# Mutants of a minibinder designed against galactoside O-acetyltransferase

The target was galactoside O-acetyltransferase from Gammaproteobacteria.

Target sequence: MRKKLKLIYRAVIYFVSFPFALFYLCLRNLPNVNYKNVAISISRIPGELGITARQIFYRKTLAKCGQNLRVHFGAFIVYPEVEIGDNCTIEEFSIVSLCKIGNNVIVAARTSIMSGGNHHEVDDLDLMFTESLLPLKTVYIGSNVWIGTHAVIMNDISSGTVIAAGAVVTKVFDKNTIIGGVPANIIRLRGRE

Starting binder sequence: SDPEDDAILSILRQGFIAFVEKFIKIAKAIGPGAKYILNVFEDVLADLKSPDFDKVLEEIEND

Backbone model:
Amino acid sequence: MRKKLKLIYRAVIYFVSFPFALFYLCLRNLPNVNYKNVAISISRIPGELGITARQIFYRKTLAKCGQNLRVHFGAFIVYPEVEIGDNCTIEEFSIVSLCKIGNNVIVAARTSIMSGGNHHEVDDLDLMFTESLLPLKTVYIGSNVWIGTHAVIMNDISSGTVIAAGAVVTKVFDKNTIIGGVPANIIRLRGRE
Amino acid sequence: SDPEDDAILSILRQGFIAFVEKFIKIAKAIGPGAKYILNVFEDVLADLKSPDFDKVLEEIEND
């Protein structure tokens, strides 16, 4: 009996969220509408209603979107070219830029997944920073990754990595590591010491 | 699967289909100016009828 009540609750949430998702899908499909602005707009729907509406939206708009994506309030994915696997959660106010993410990834609140870290020319002293723009770099994040709150991800993340809160990741490390700090470095391997 | 759970999920699916079909009628009545909206609704209708939506129903059932 409790299982039936939970099913009915989930069905009602999905039903109520569906019109919201359709509105944003239509908005996204209009000419001259910026995807990022639509993603920011749908990010403002709170609660399970919002999480469900964003799940529908991203499933239809991303290059690849697995099952059970949960995108919390204020969090958004910047580019439709992003790929994300199954059972991923992006917590409040996180910003996800150009990347490919595996399965079972947790992005804790207020985390920035950047499209690399080298977006403006720094060594040509005759160029102003506002006069240069270097291409985005796709960041690759494996499966079974836990990214702590307030982290900044500028490079690839191997599968099984735990990233401590507040870390700034500029280097690539082996799978199944715990990393932290600014800049991030190895704290230890996962499993036994 | 439980027949009662299947009935609940079928009602949900049919409700979405009916909702989208109504908006397709409205978009067609508006005409070429609504083509971007019509494209979205037709794509979503196809998904609702596809095996891919069976996976969505499984997610709801298993949540």

All structures and binding outcomes described here were predicted computationally, and none was measured.

## 1. V44→L

Binder V44, in helix 2, packed against target F18. Predicted affinity following V44→L turned out lower, and the starting design remained the current lead. The mutant could not be placed reliably on the target, perhaps because leucine needed more room than the site offered.

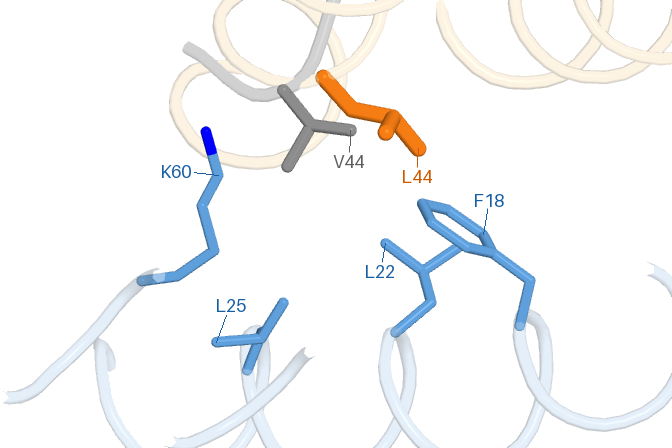
V44→L near target F18, L22, L25 and K60, with the old side chain gray, the new one orange and target residues blue. Only one of the repeated predictions is pictured each time, with dashes for its possible hydrogen bonds; a bond that most other predictions lack is treated as absent in the text.

## 2. F53→Y

Binder F53, in helix 3, only grazed target Y14. Modelled binding after F53→Y remained comparable, and the mutation was not kept. The tyrosine hydrogen-bonded to Y14, and binder L9 gained contact with target L7. The new bond may merely have repaid the cost of stripping water from the hydroxyl.

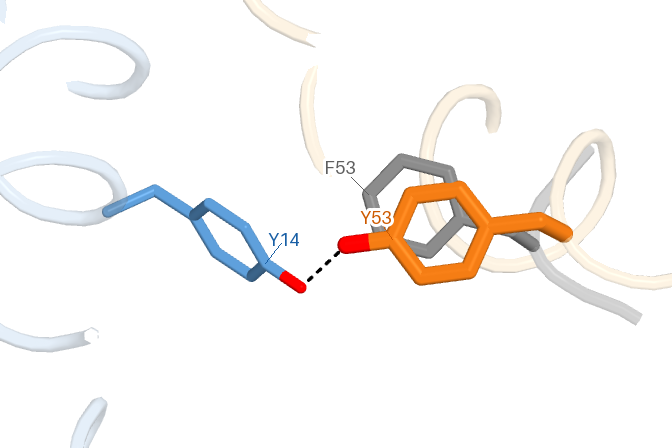
F53→Y beside target Y14.

## 3. P32→G and E59→N

Binder loop residue P32 had no persistent target contact, while E59, in helix 3, formed a salt bridge with target R59 and lay against Q67 and N68. With both mutations, the binder was predicted to be a looser partner, and the pair was dropped. No dependable binding mode emerged. A more flexible loop or the lost charge could have been responsible.

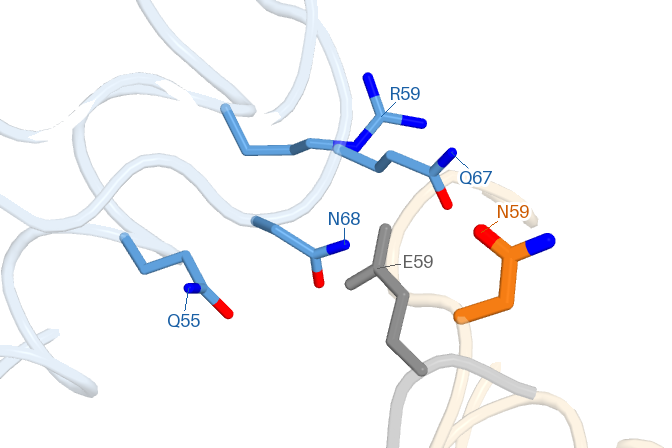
E59→N among target Q55, R59, Q67 and N68.

## 4. F16→Y

Binder F16, in helix 1, sat against the target's aromatic Y14, F15 and F18. The F16→Y change was roughly neutral for predicted binding and was not retained. Tyrosine kept these contacts and hydrogen-bonded to the F15 backbone. Binder L9 reached target L7, but binder F19 and V20 lost target F18, so gains and losses may have cancelled.

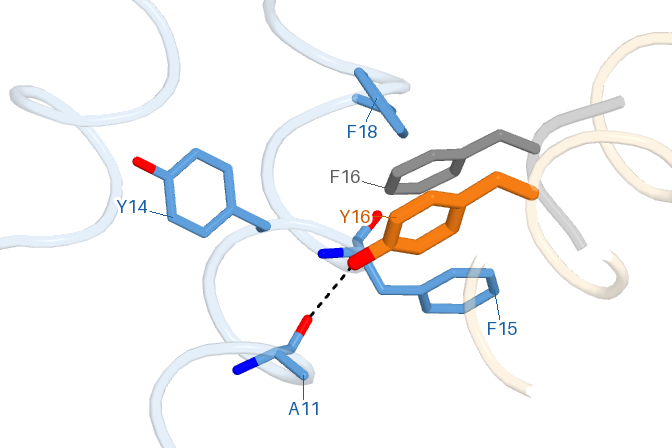
F16→Y with target A11, Y14, F15 and F18.

## 5. K55→T

Binder K55, in helix 3, made marginal contact with target Q67. For the binder carrying K55→T, computed association was on par with the current lead, which stayed in place. Threonine packed against Q67, but this contact with a polar loop residue apparently added little.

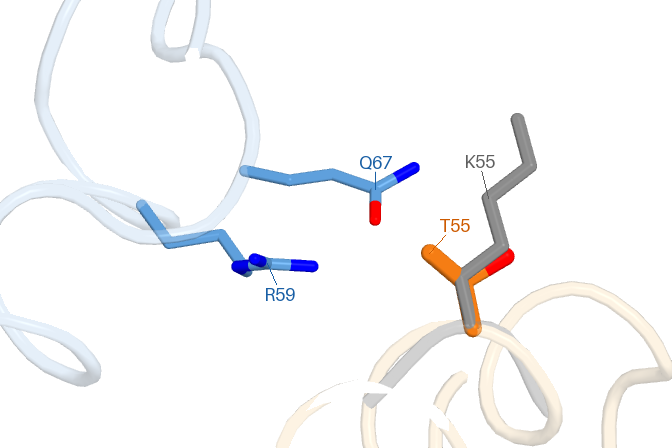
K55→T near target R59 and Q67.

## 6. I8→E

Binder I8, in helix 1, rested on target L7. With I8→E, affinity was expected to decrease, and the mutation was discarded. The modelled complex was uncertain, but placing a carboxylate against leucine would plausibly sacrifice hydrophobic packing.

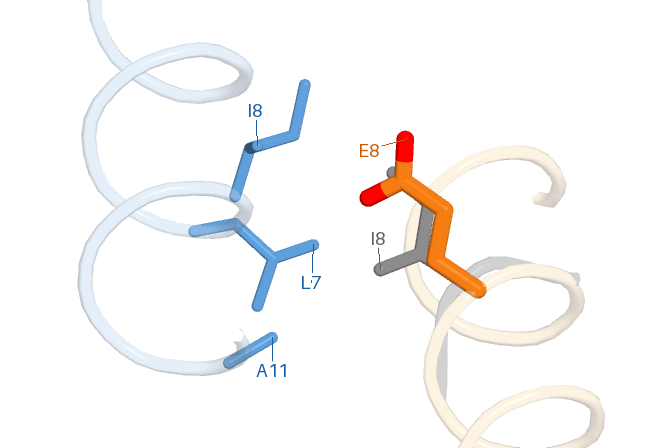
I8→E overlaid on the earlier design's pose, near target L7, I8 and A11.

## 7. E61→F

Binder E61, in helix 3, lightly brushed target L7. Predicted affinity following E61→F was lower, leaving the current lead unchanged. The mutant had no reliable placement, so contacts could not explain the loss.

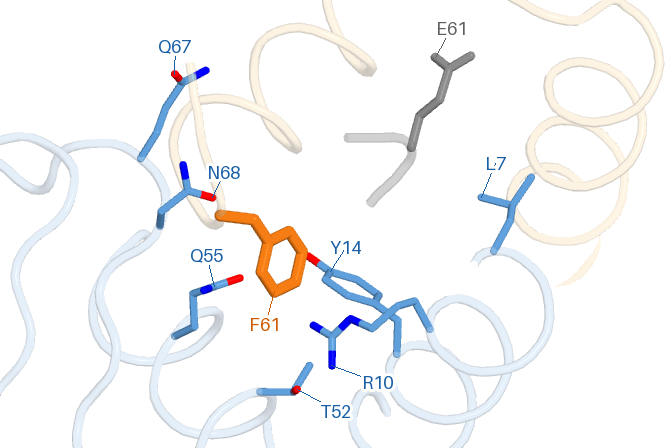
E61→F superimposed on the earlier design's pose, with target residues including L7, R10 and Y14.

## 8. E59→N and D63→N

Binder E59 paired with target R59 and touched Q67 and N68. The binder's terminal D63 packed and formed a salt bridge with target R10, and made a backbone hydrogen bond to K6. Modelled binding after E59→N and D63→N improved greatly, and this mutant became the current lead.

N59 hydrogen-bonded to target Q67 while staying against Q67 and N68, and N63 made a backbone hydrogen bond to target R10. Binder D47 took over the salt bridge to target R59. Neutral amides may have let the binder's C-terminal end settle more favorably. Neither mutation was tested alone, although the contrast with mutant 3 suggested that the mutation accompanying E59→N mattered.

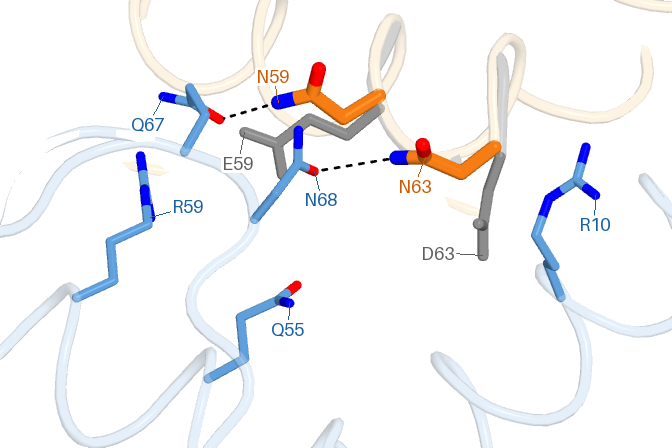
E59→N and D63→N with target R10, Q55, R59, Q67 and N68.

## 9. V44→M

Binder V44 still lay against target F18. With V44→M, the binder was predicted to be a far looser partner, and valine was kept. No trustworthy complex was obtained. As with leucine, the result suggested a space too confined for a longer side chain.

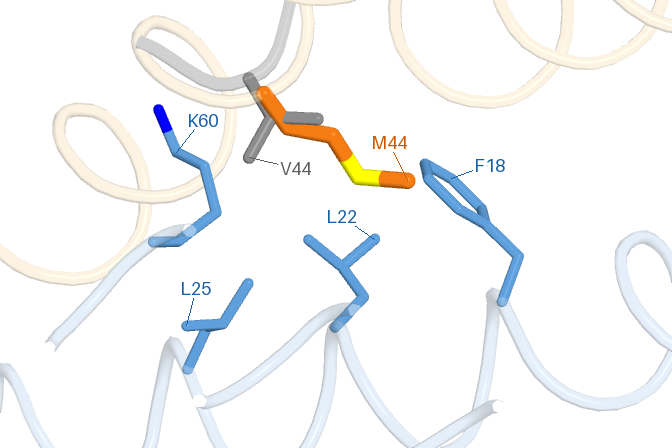
V44→M laid onto the earlier design's pose, near target F18, L22, L25 and K60.

## 10. F16→K and N39→Q

Binder F16 contacted target Y14, F15 and F18, while N39, in helix 2, scarcely reached target N29. The double change hurt predicted binding severely and was not adopted.

K16 retained the aromatic neighbors, Q39 hydrogen-bonded to N29, and binder L9 met target L7. Binder D2 and D5 lost their salt bridges to target K4, and binder D47 switched from target R59 to K60. Burying a charge in the aromatic patch was a plausible cause, though the mutations were not separated.

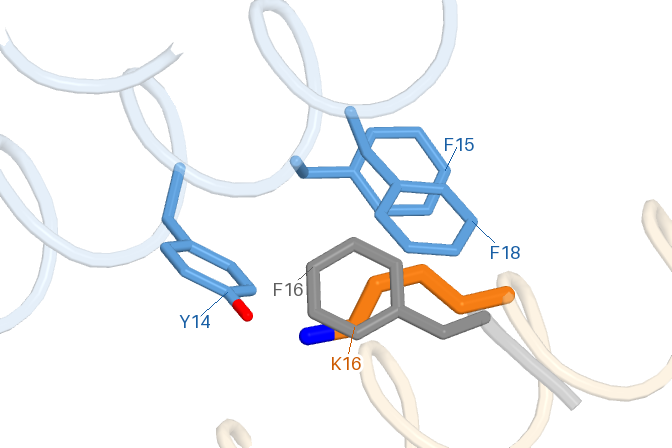
F16→K against target Y14, F15 and F18.

## 11. Y36→F and N63→D

Binder Y36, in helix 2, packed against target P31 and made a backbone hydrogen bond to N29; binder N63 made one to target R10. For this mutant, computed association was strongly disfavored relative to the current lead, which was retained. Its position on the target was unresolved. Removing the hydroxyl, restoring the acidic side chain, or both could have contributed.

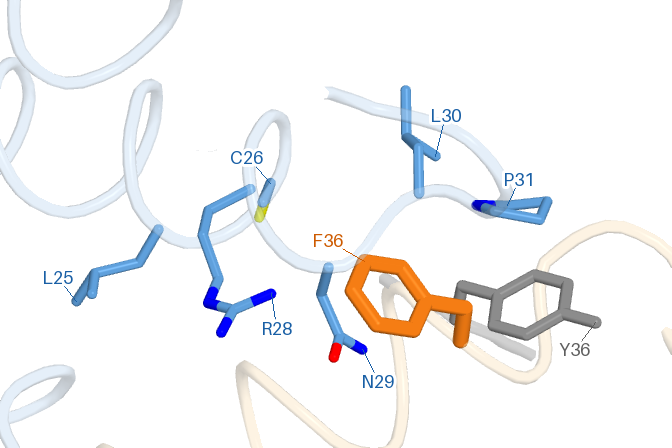
Y36→F overlaid on the earlier design's pose, with target residues including C26, N29 and P31.

## 12. E4→T and N59→F

Binder E4, in helix 1, packed and formed a salt bridge with target K4, while N59 hydrogen-bonded to target Q67 and touched N68. With E4→T and N59→F, affinity was expected to fall sharply, and neither was kept. No convincing binding mode was found. The loss of a polar interaction at either end of the binder may have mattered.

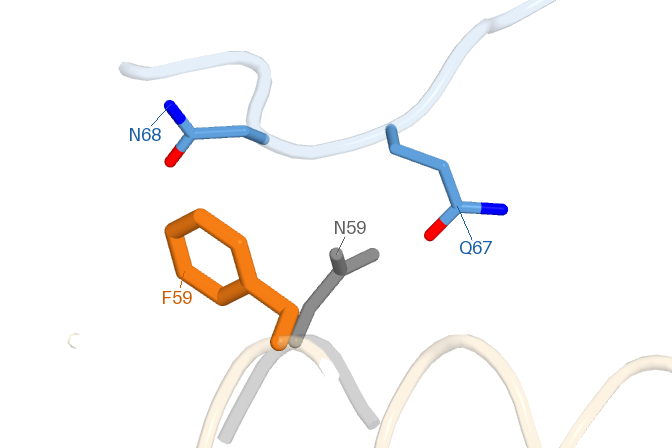
N59→F beside target Q67 and N68.

## 13. F16→H and N63→D

Binder F16 occupied the target's aromatic patch, and N63 had its backbone hydrogen bond to target R10. Predicted affinity following F16→H and N63→D turned out much lower, so the current lead stood. The new contacts were uncertain. Histidine may have been too polar for the patch, but N63→D, shared with mutant 11, was also suspect.

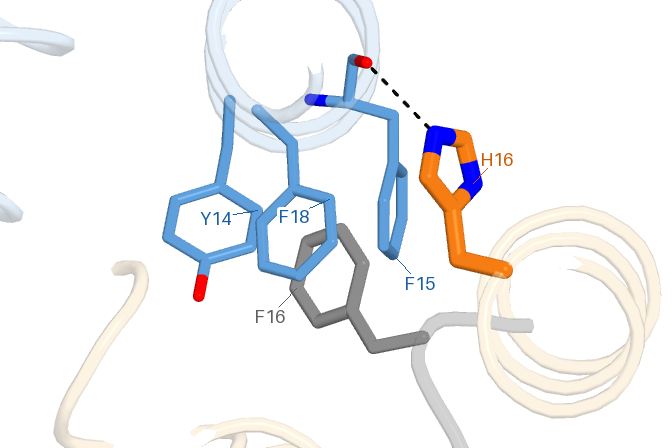
F16→H with target Y14, F15 and F18.

## 14. E4→A and L48→A

Binder E4 paired with target K4, and L48, in helix 2, leaned on target F18. Modelled binding after both were shortened to alanine deteriorated markedly, and the pair was rejected. The mutant lacked a well-defined pose. Losing the salt bridge, the hydrophobic packing or both could have accounted for this.

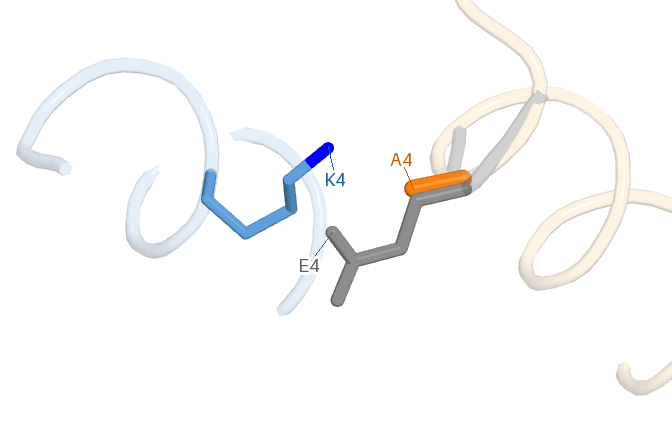
E4→A superimposed on the earlier design's pose, beside target K4.

## 15. F23→L

Binder F23, in helix 1, made no consistent contact with the target. With F23→L, the binder was predicted to be a tighter partner and became the current lead. L23 only grazed target L22, and binder F19 lost its contact with that residue. These contacts did not explain the gain, which may have come from packing within the binder.

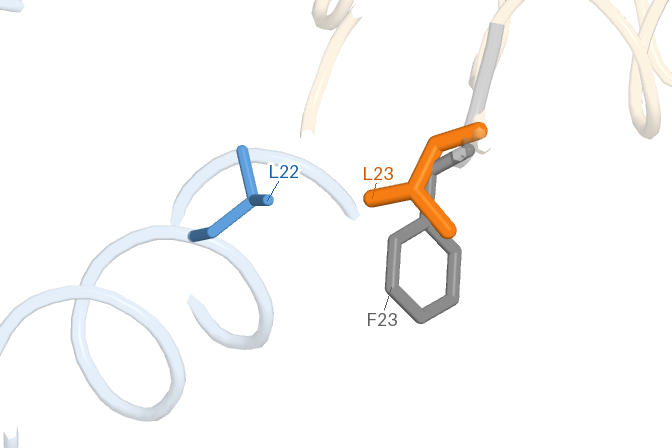
F23→L near target L22.

## 16. F16→L

Binder F16 still packed against target Y14, F15 and F18. The F16→L change helped predicted binding and was carried into the current lead. Leucine kept the same partners, while binder I8 gained contact with target K4 and L7, and binder L12 with target Y14. A smaller side chain that remained nonpolar may have let helix 1 sit closer.

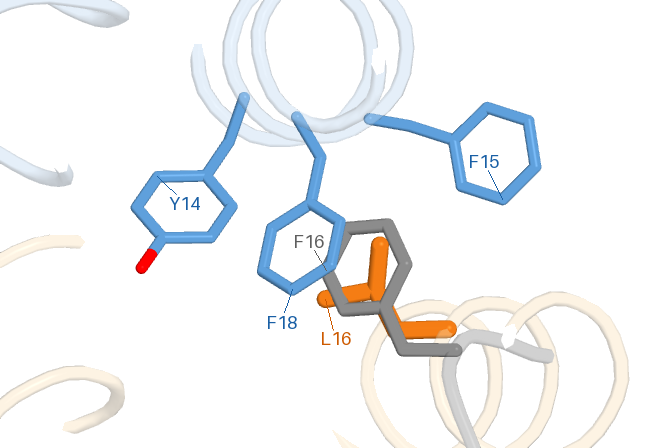
F16→L against target Y14, F15 and F18.

## 17. I60→Q

Binder I60, in helix 3, packed against target R10 and Y14 and made a backbone hydrogen bond to R10. For the binder carrying I60→Q, computed association was strongly disfavored relative to the current lead, and isoleucine was kept.

Q60 still touched target R10 and hydrogen-bonded to Q55, but lost Y14 and the backbone bond. Binder D47 shifted from target R59 to K60, and binder L57 reached target A11, while binder I8 and V56 lost target K4 and R59, respectively. The new polar bond probably could not replace nonpolar packing against Y14.

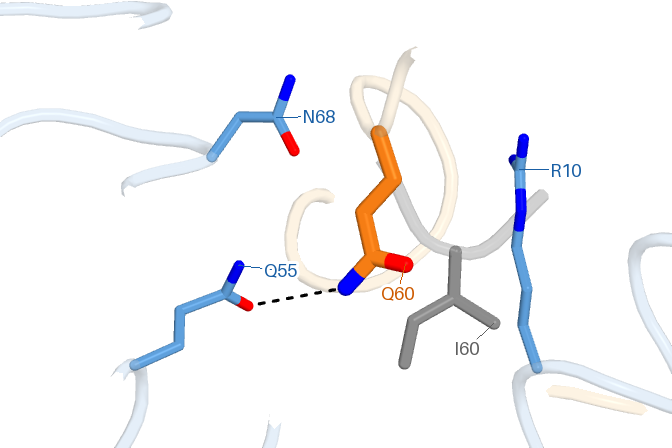
I60→Q with target R10, Q55 and N68, the old binder laid onto the new pose.

## Best design and target preferences

Mutant 16 ranked best overall. It carried F16→L, F23→L, E59→N and D63→N, had a confidently modelled interface, and was predicted to bind far better than the starting design.

Final binder sequence: SDPEDDAILSILRQGLIAFVEKLIKIAKAIGPGAKYILNVFEDVLADLKSPDFDKVLENIENN

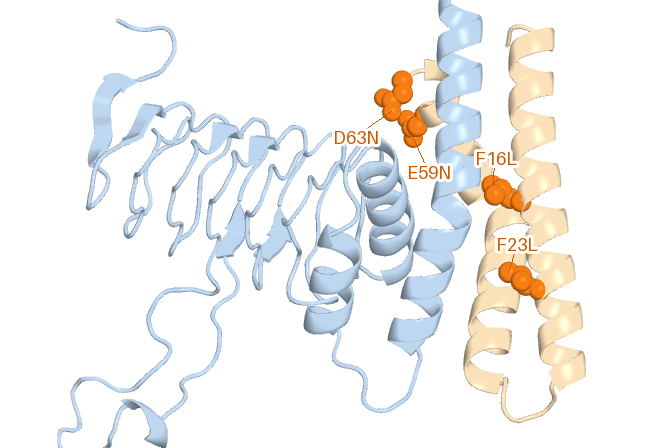
The final complex, with the target pale blue, the binder pale orange and side chains that differ from the start as orange spheres.

The predictions favored a hydrophobic binder face over the target's helical surface. Binder I8 covered target L7; binder L12, L16, V44, L48, F53, V56 and I60 surrounded target Y14, F15 and F18; and binder I37, V40 and F41, which were never varied, met target C26. Fit appeared to matter more than bulk, with leucine preferred to phenylalanine at binder positions 16 and 23, and valine to leucine or methionine at 44.

Around this face, the favored design paired binder D2, E4 and D5 with target K4, and binder D43 and D47 with target K60 and R59, while asparagines at binder positions 59 and 63 together outranked the acids. The predictions argued against glutamate at 8, glutamine at 60 and phenylalanine at 61. Less certainly, because these came in pairs, they also disfavored lysine or histidine at 16, aspartate at 63 and removing the acid at 4. An added hydrogen bond alone was not enough to improve predicted binding.